# Fitting a nanobody to a strand, a loop and a helical face

A protein surface where a β-strand and a loop lie beside helices poses a mixed chemical problem. Polar backbone groups need hydrogen-bond partners, nonpolar side chains need shelter from water, and a binder must satisfy both in one orientation. Here that surface belongs to a DUF1488 family protein from Caballeronia, and the binder is a nanobody. All structures and binding changes below are computational predictions, not observations.

Target sequence: MSADQRGVTFVLASKYGSVECTILRATLEACFWLPPNADDAKTLKIFHDGADRIQAIALRKLLAHPAARLELTTADFLRG

Starting nanobody: QVQLVESGGGLVQAGDSLRLSCAASGRTSSTYAMGWFRQALGKEREFVAVINWKTGYTYYTDSVKGRFTISRDNAKNTVYLQMNSLKPEDTAVYYCARTGDAEAVLVGSVGAYAYWGQGTQVTVSS

Predicted structure:
């Protein structure tokens, strides 16, 4: 997985297949308390601290909208 | 308990090839991903490659794409890492890892893998 200005890109593996996901920086800021202008190391720390929730939401989105790539937005995290 | 045993490491010269093997024993019914991580001296363990056990899907870190190939032999419960065009910066201890019972995992996260091997040293001299 890697961090850049867009967000954190990772691969989710499951018994249903594997998909490349990106959780947007804006999503990390709004839903995971990422400070504005955080460097890549801080961004990855925030991502890892929230990994269980991110993983669950990514799997839910994959099952509802099968795709080769997924983008996780704030809308995906509104209920929790 | 699941056990993972790596083999195939060694000392080679830049440009050489090397093939690592990871034999898994124990329960396989929940396994859907196995992969390789590596750790250079003084650095953190980093993701190298993963294969989805059921589908054959592979994914690689950027620095090894085109040079390394992960493959599997389901009958032997074994994964392989073919490493071509080796560079000194590939020098590291290589660890095999396997998912546990989670329905889905983040393939590049060390914490996503329930089972780890002891590691095999790969040293690439210039």
């Amino acid at each position: 997985m890697s961090a850049d200005q867009r967000g954190v890109t990772f691969v989710l593996a499951s018994k249903y297949g594997s998909v490349e996901c990106t959780i947007l920086r804006a999503t990390l800021e709004a839903c995971f308390w990422l400070p504005p202008n955080a460097d890549d190391a801080k961004t990855l720390k925030i991502f890892h601290d929230g990994a269980d929730r991110i993983q669950a939401i990514a799997l839910r989105k994959l099952l509802a909208h099968p795709a080769a790539r997924l983008e996780l937005t704030t809308a995906d995290f509104l209920r929790g | 308990q699941v056990q993972l045993v790596e083999s195939g490491g060694g000392l080679v010269q830049a440009g050489d090839s090397l093939r690592l093997s990871c034999a898994a024993s124990g329960r396989t019914s929940s396994t859907y991903a196995m992969g390789w991580f590596r750790q250079a001296l003084g650095k953190e363990r980093e993701f190298v490659a993963v294969i989805n056990w059921k589908t054959g899907y592979t994914y690689y870190t950027d620095s090894v794409k085109g040079r390394f190939t992960i493959s599997r032999d389901n009958a032997k419960n074994t994964v392989y890492l073919q490493m071509n065009s080796l560079k000194p910066e590939d020098t590291a201890v290589y660890y095999c890892a396997r998912t546990g019972d989670a329905e889905a995992v983040l393939v590049g996260s060390v914490g996503a893998y329930a089972y780890w091997g002891q590691g095999t040293q790969v040293t690439v001299s210039s």

Numbering is sequential along each chain, without an antibody scheme. Edits always concern the nanobody, and each mutant is compared with its parent, the best design so far. Initially, CDR3 runs along the target's V11–A13 strand and reaches its helices, while CDR2 lies near target S14 and S18.

## N52F + K54R + A112L

In CDR2, N52 hydrogen-bonds to the backbone of target S14, and K54 grazes target K15. A112, in CDR3, has no lasting contact.

The mutant ranks far higher and becomes the parent. F52 covers target A13, S14 and K15, which the binder's Y32 relinquishes. L112 reaches target A51, D52 and Q55, while R54 finds no steady partner. Added nonpolar burial plausibly helps, though no single edit can be credited.

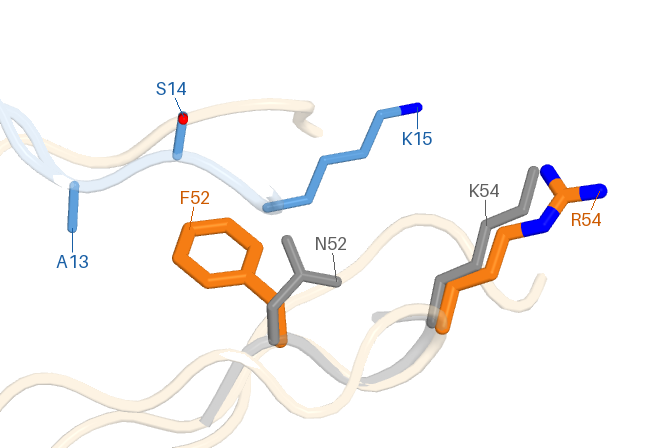
N52F and K54R near target A13, S14 and K15, with old side chains gray, new ones orange and target residues blue. Here and below, any dashes link polar atoms that lie close in one sampled model; the text goes by what most predictions agree on, which may be fewer bonds.

## V107M

V107, in CDR3, pairs its backbone with target V11 and touches V11 and A13. Predicted binding is greatly reduced, and the model finds no reliable placement. Methionine is longer and lacks valine's strand-favoring β-branch, so it may fit this strand pairing poorly.

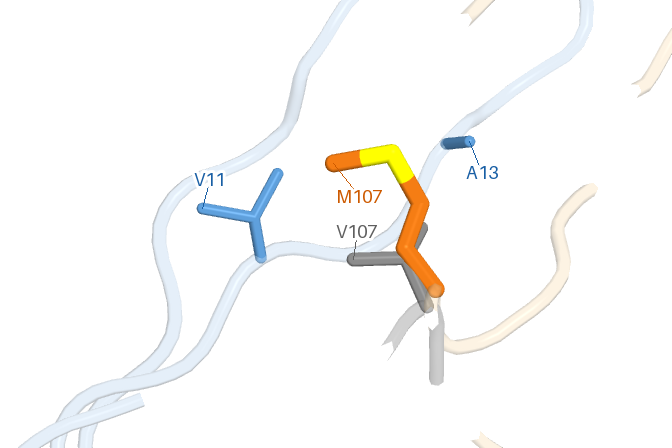
V107M with target V11 and A13.

## E103H + A104Y + G108Q

E103 forms a salt bridge and a backbone hydrogen bond with target K15. A104 rests against target L12, S14 and L59, and G108 skims target M1 and H48.

Together the edits rank much worse. Y104 additionally reaches target L62, but the binder shifts, and H103 no longer holds K15. Lost charge pairing or added bulk could be responsible.

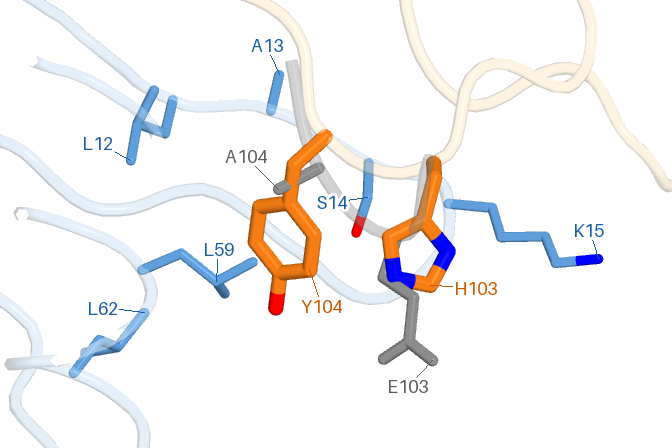
A104Y and E103H among target L12–K15, L59 and L62.

## F52P

The parent's F52 lies across target A13, S14 and K15. This edit is predicted to be strongly deleterious. Proline retains only A13, and the binder's Y57 loses its hydrogen bonds to target S18, suggesting that the phenyl ring also supports neighboring contacts.

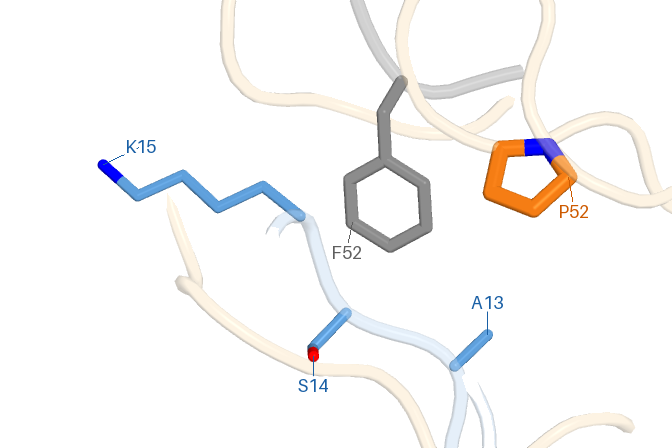
F52P beside target A13, S14 and K15.

## L106I

L106, in CDR3, sits against target F10, F47 and Q55, hydrogen-bonding to Q55 through its backbone. The mutant ranks higher and is carried forward. Isoleucine keeps those contacts and adds target A51 and I54. Moving the branch toward the backbone apparently fills this largely hydrophobic pocket better.

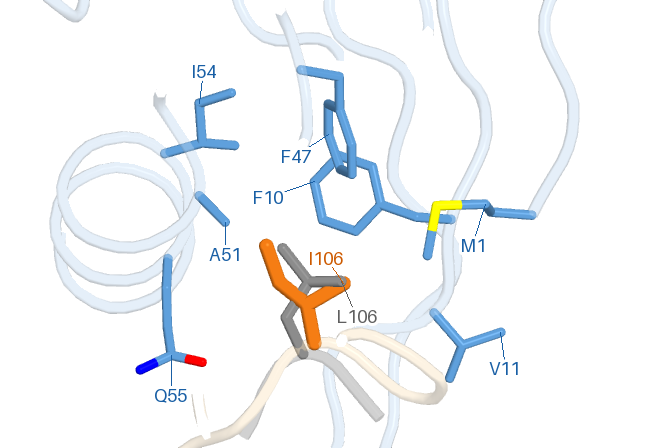
L106I amid target F10, F47, A51, I54 and Q55.

## F52Y + Y57G + I106Y

F52 covers target A13–K15, Y57 hydrogen-bonds to target S18, and I106 occupies the pocket. By the model, this mutant is far less likely to bind, and its placement is uncertain. Removing the side chain at 57 or crowding the pocket might each explain that.

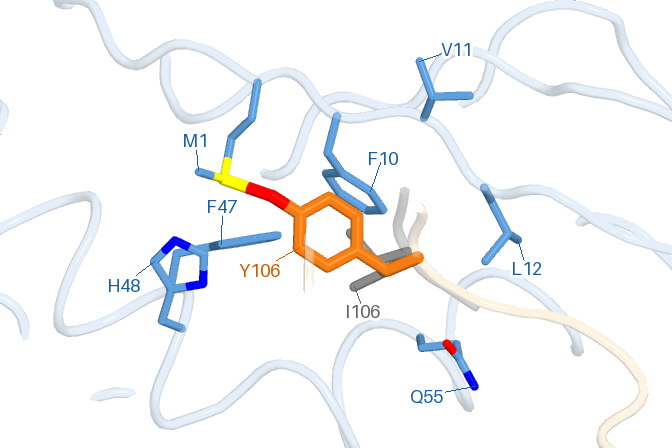
I106Y near target F10, F47 and Q55.

## E103W

E103 holds target K15 by both charge and backbone. The replacement ranks far lower. The binder docks differently, with W103 against target F10, F47, H48, A51 and Q55. Tryptophan cannot form the salt bridge and seems to seek the hydrophobic pocket instead.

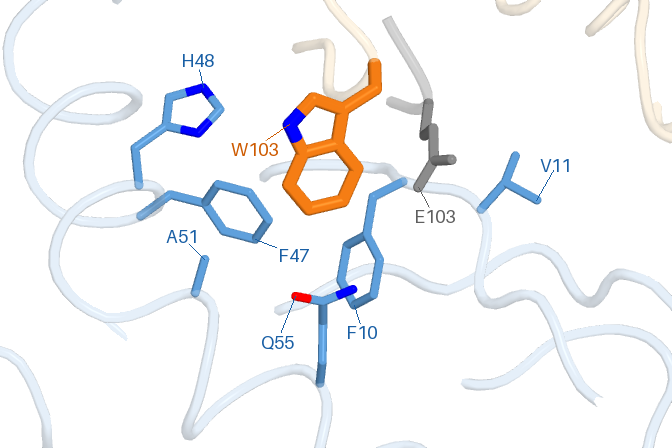
E103W with target F10, F47, H48, A51 and Q55.

## G100R

G100, in CDR3, has no regular partner on the target. The edit is predicted to be about neutral, and the parent stays. Arginine makes no lasting contact either, which probably explains the tolerance.

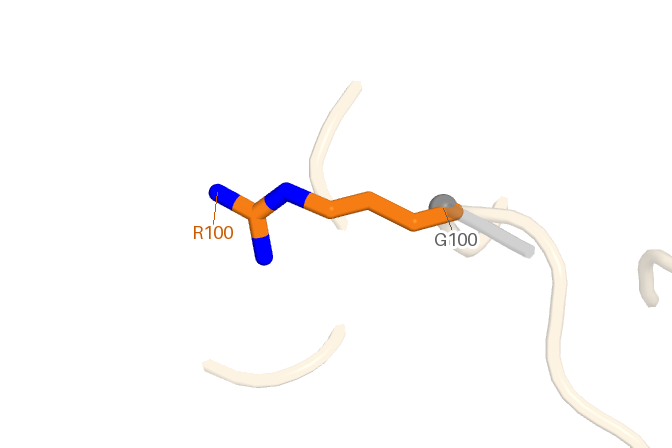
G100R, with no target residue close enough to show.

## V107E

V107 lies against target V11, backbone paired to backbone. The mutant ranks much worse, with no dependable docking. A carboxylate is costly to bury and would be a poor neighbor for the target's valine.

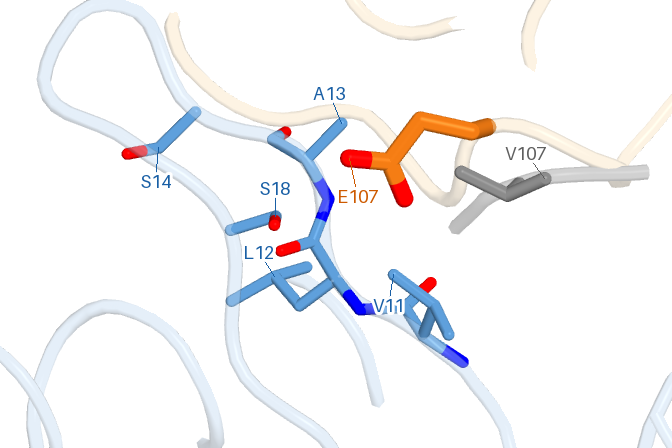
V107E near target V11–S14 and S18.

## F52L

F52 spans target A13–K15. With leucine, predicted binding is sharply reduced. The binder reorients, leaving L52 against target E20. Hydrophobicity alone seems insufficient here, and the flat ring probably matters.

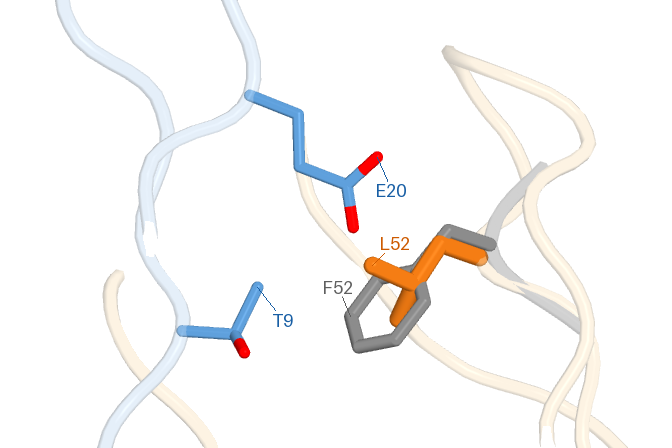
F52L with target T9 and E20.

## Y59E + E103W + I106Y

Y59, in CDR2, touches target V11, A13 and S18. E103 pairs with target K15, and I106 fills the pocket. This combination ranks far lower and yields no trustworthy complex. E103W is already deleterious alone in the model, so little can be inferred about its companions.

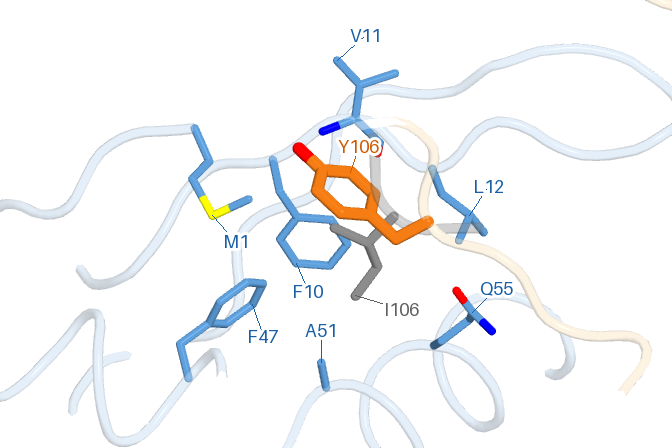
I106Y beside target F10, F47, A51 and Q55.

## R54S + V105G + L112S

R54 sits near the like-charged target K15, V105 pairs its backbone with target A13, and L112 leans on target A51, D52 and Q55.

The edits are predicted to be highly deleterious, leaving the binding geometry unresolved. Any relief of repulsion may be outweighed by glycine loosening the strand or serine giving up helix contact.

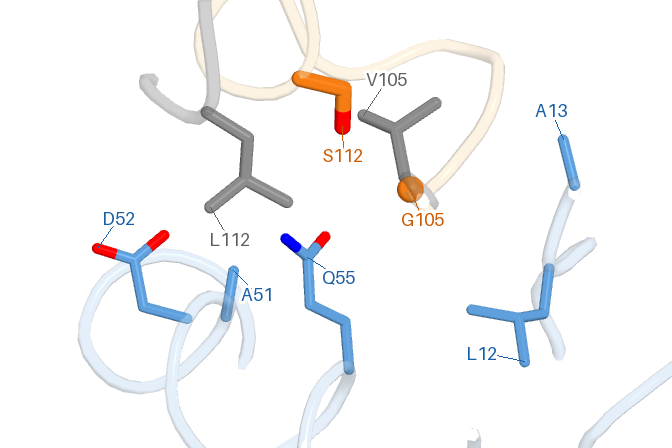
V105G and L112S near target A13, A51, D52 and Q55.

## T55S + E103P + V107I

T55, in CDR2, hydrogen-bonds to the backbone of target K15. E103 also engages K15, and V107 pairs with target V11. The mutant ranks much lower, and the model cannot place it convincingly. Proline, lacking both charge and a backbone NH, is a plausible culprit but is not tested alone.

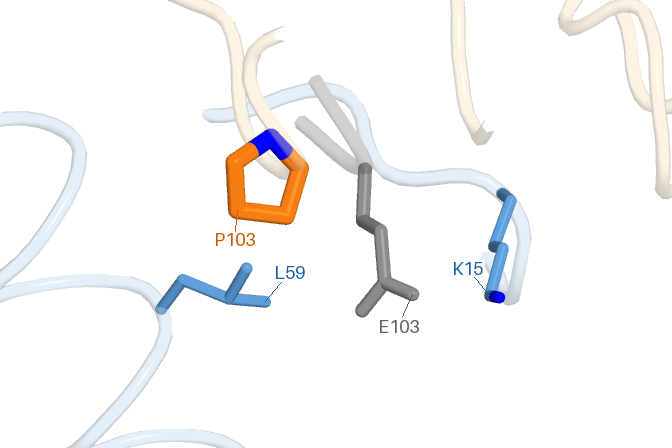
E103P with target K15 and L59.

## Y59A + V107F + L112P

Y59 and V107 both touch target V11, while L112 meets the target helix around A51. Predicted binding is heavily reduced. In a different orientation, F107 meets target T9, P112 meets target L44, and A59 has no stable contact. Disturbing strand and helix contacts together probably undoes the original fit.

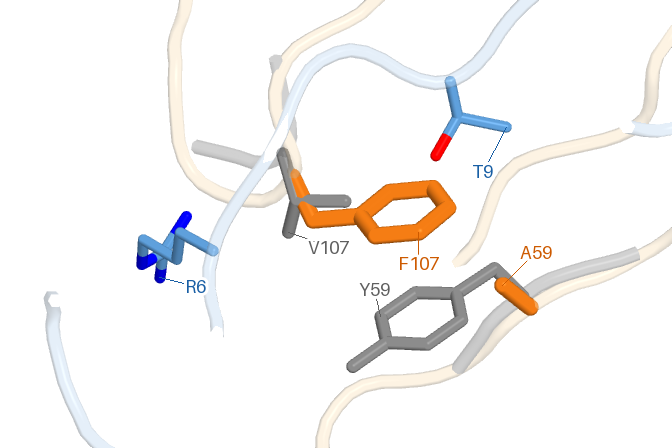
V107F and Y59A with target R6 and T9.

## Y57F

Y57 touches target G17 and hydrogen-bonds to both the backbone and side chain of target S18. Without its hydroxyl, the mutant ranks far worse. The binder relocates, bringing F57 against target E20, A68 and R69. Those hydrogen bonds therefore appear to help fix the orientation.

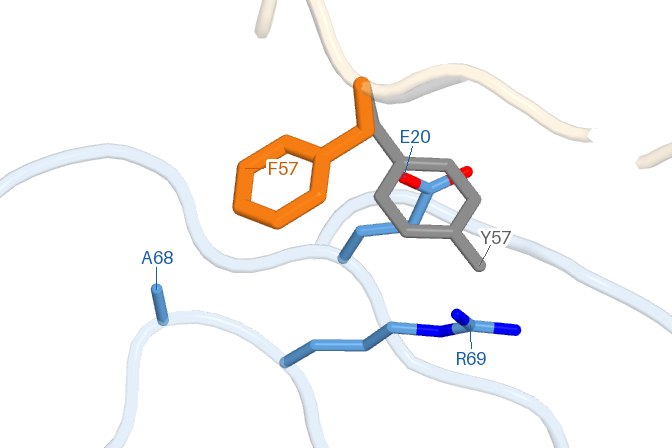
Y57F near target E20, A68 and R69.

## F52W + Y59R + V105L

F52 covers target A13–K15, Y59 touches target V11, A13 and S18, and V105 pairs with target A13. The model finds this mutant much less likely to bind. None of the new residues keeps a steady contact, and the binder's T55 and E103 lose hydrogen bonds to target K15. The replacements may be too large or too long, but their effects cannot be separated.

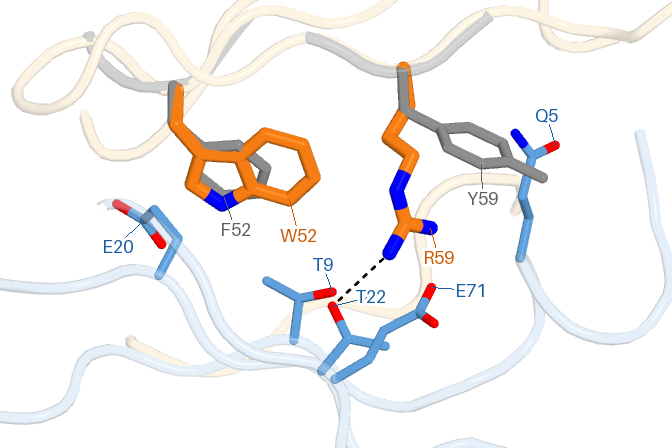
F52W and Y59R with target Q5, T9, E20, T22 and E71.

## F52L + V107I + L112V

F52 contacts target A13–K15, V107 target V11, and L112 target A51, D52 and Q55. Though all three stay hydrophobic, the mutant ranks far lower. L52 moves to target E20, I107 to target Q5 and T9, and V112 to target L44. F52L alone also ends up at E20 and could account for the loss.

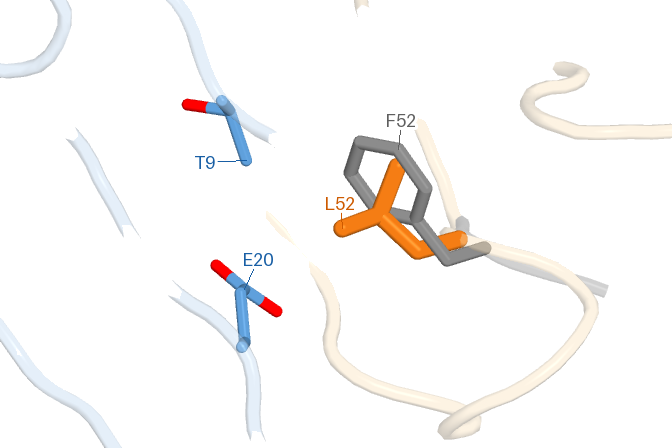
F52L beside target T9 and E20.

## Y59H + G100R + E103D

Y59 rests on target V11, A13 and S18, G100 makes no lasting contact, and E103 pairs with target K15.

Predicted binding is improved, and this mutant becomes the parent. H59 hydrogen-bonds to target S18, D103 preserves the salt bridge and backbone bond, and R100 just brushes target D52. Since G100R alone is about neutral, the new hydrogen bond or the shorter acid seems the likelier cause.

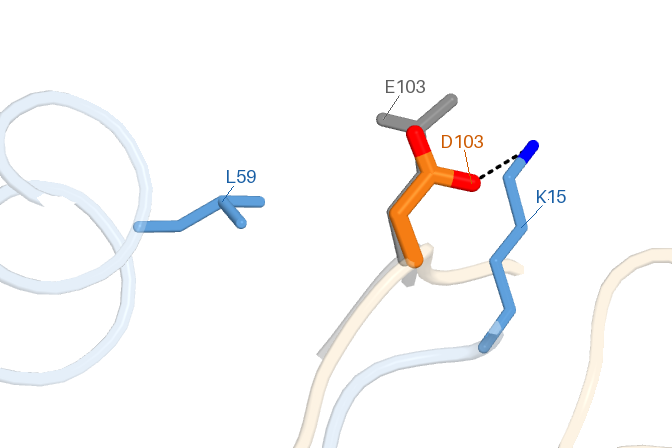
E103D with target K15 and L59.

## D103L + V105M + V107F

D103, V105 and V107 pair their backbones with target K15, A13 and V11, respectively. The mutant ranks much worse, with no credible arrangement of the chains. Losing the acid and both β-branched residues probably destabilizes the paired strand.

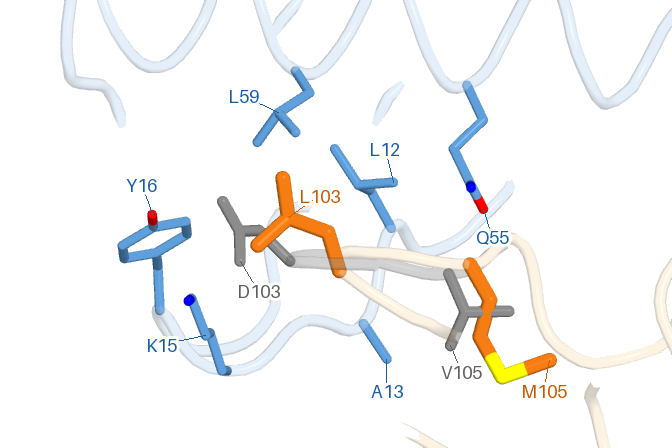
D103L and V105M near target L12, A13, K15 and L59.

## What this target wants from a binder

The best design carries N52F + K54R + Y59H + G100R + E103D + L106I + A112L. It ranks far higher than the start, and its interface is confidently predicted.

Final nanobody: QVQLVESGGGLVQAGDSLRLSCAASGRTSSTYAMGWFRQALGKEREFVAVIFWRTGYTHYTDSVKGRFTISRDNAKNTVYLQMNSLKPEDTAVYYCARTRDADAVIVGSVGLYAYWGQGTQVTVSS

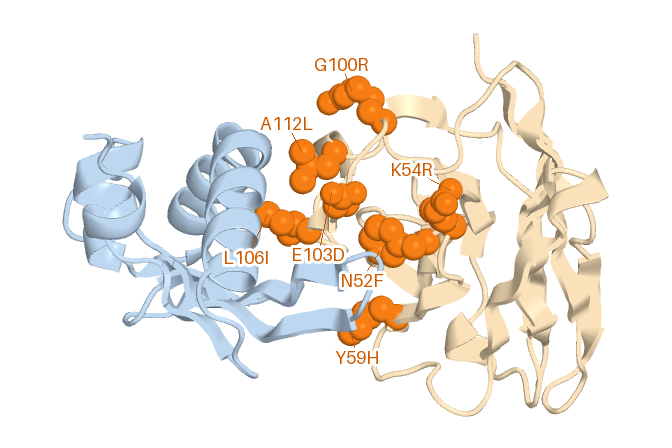
The final complex, target pale blue and binder pale orange, with side chains that differ from the start as orange spheres.

The predictions favor a CDR3 that pairs backbones with target V11, A13 and K15. They favor an acid at binder position 103 for K15, valine at 107, and isoleucine at 106 for the pocket around target F10 and F47. Small A104, β-branched V105 and helix-facing L112 complete this surface, although none is tested alone.

In CDR2, the model favors phenylalanine at 52 over target A13–K15 and tyrosine at 57 for target S18, with T55 and H59 adding hydrogen bonds. Position 100 tolerates arginine.

The predictions argue against removing the acid at 103, the hydroxyl at 57 or the ring at 52, and against a longer or charged side chain at 107. Even apparently conservative edits can cost the modelled interface its orientation.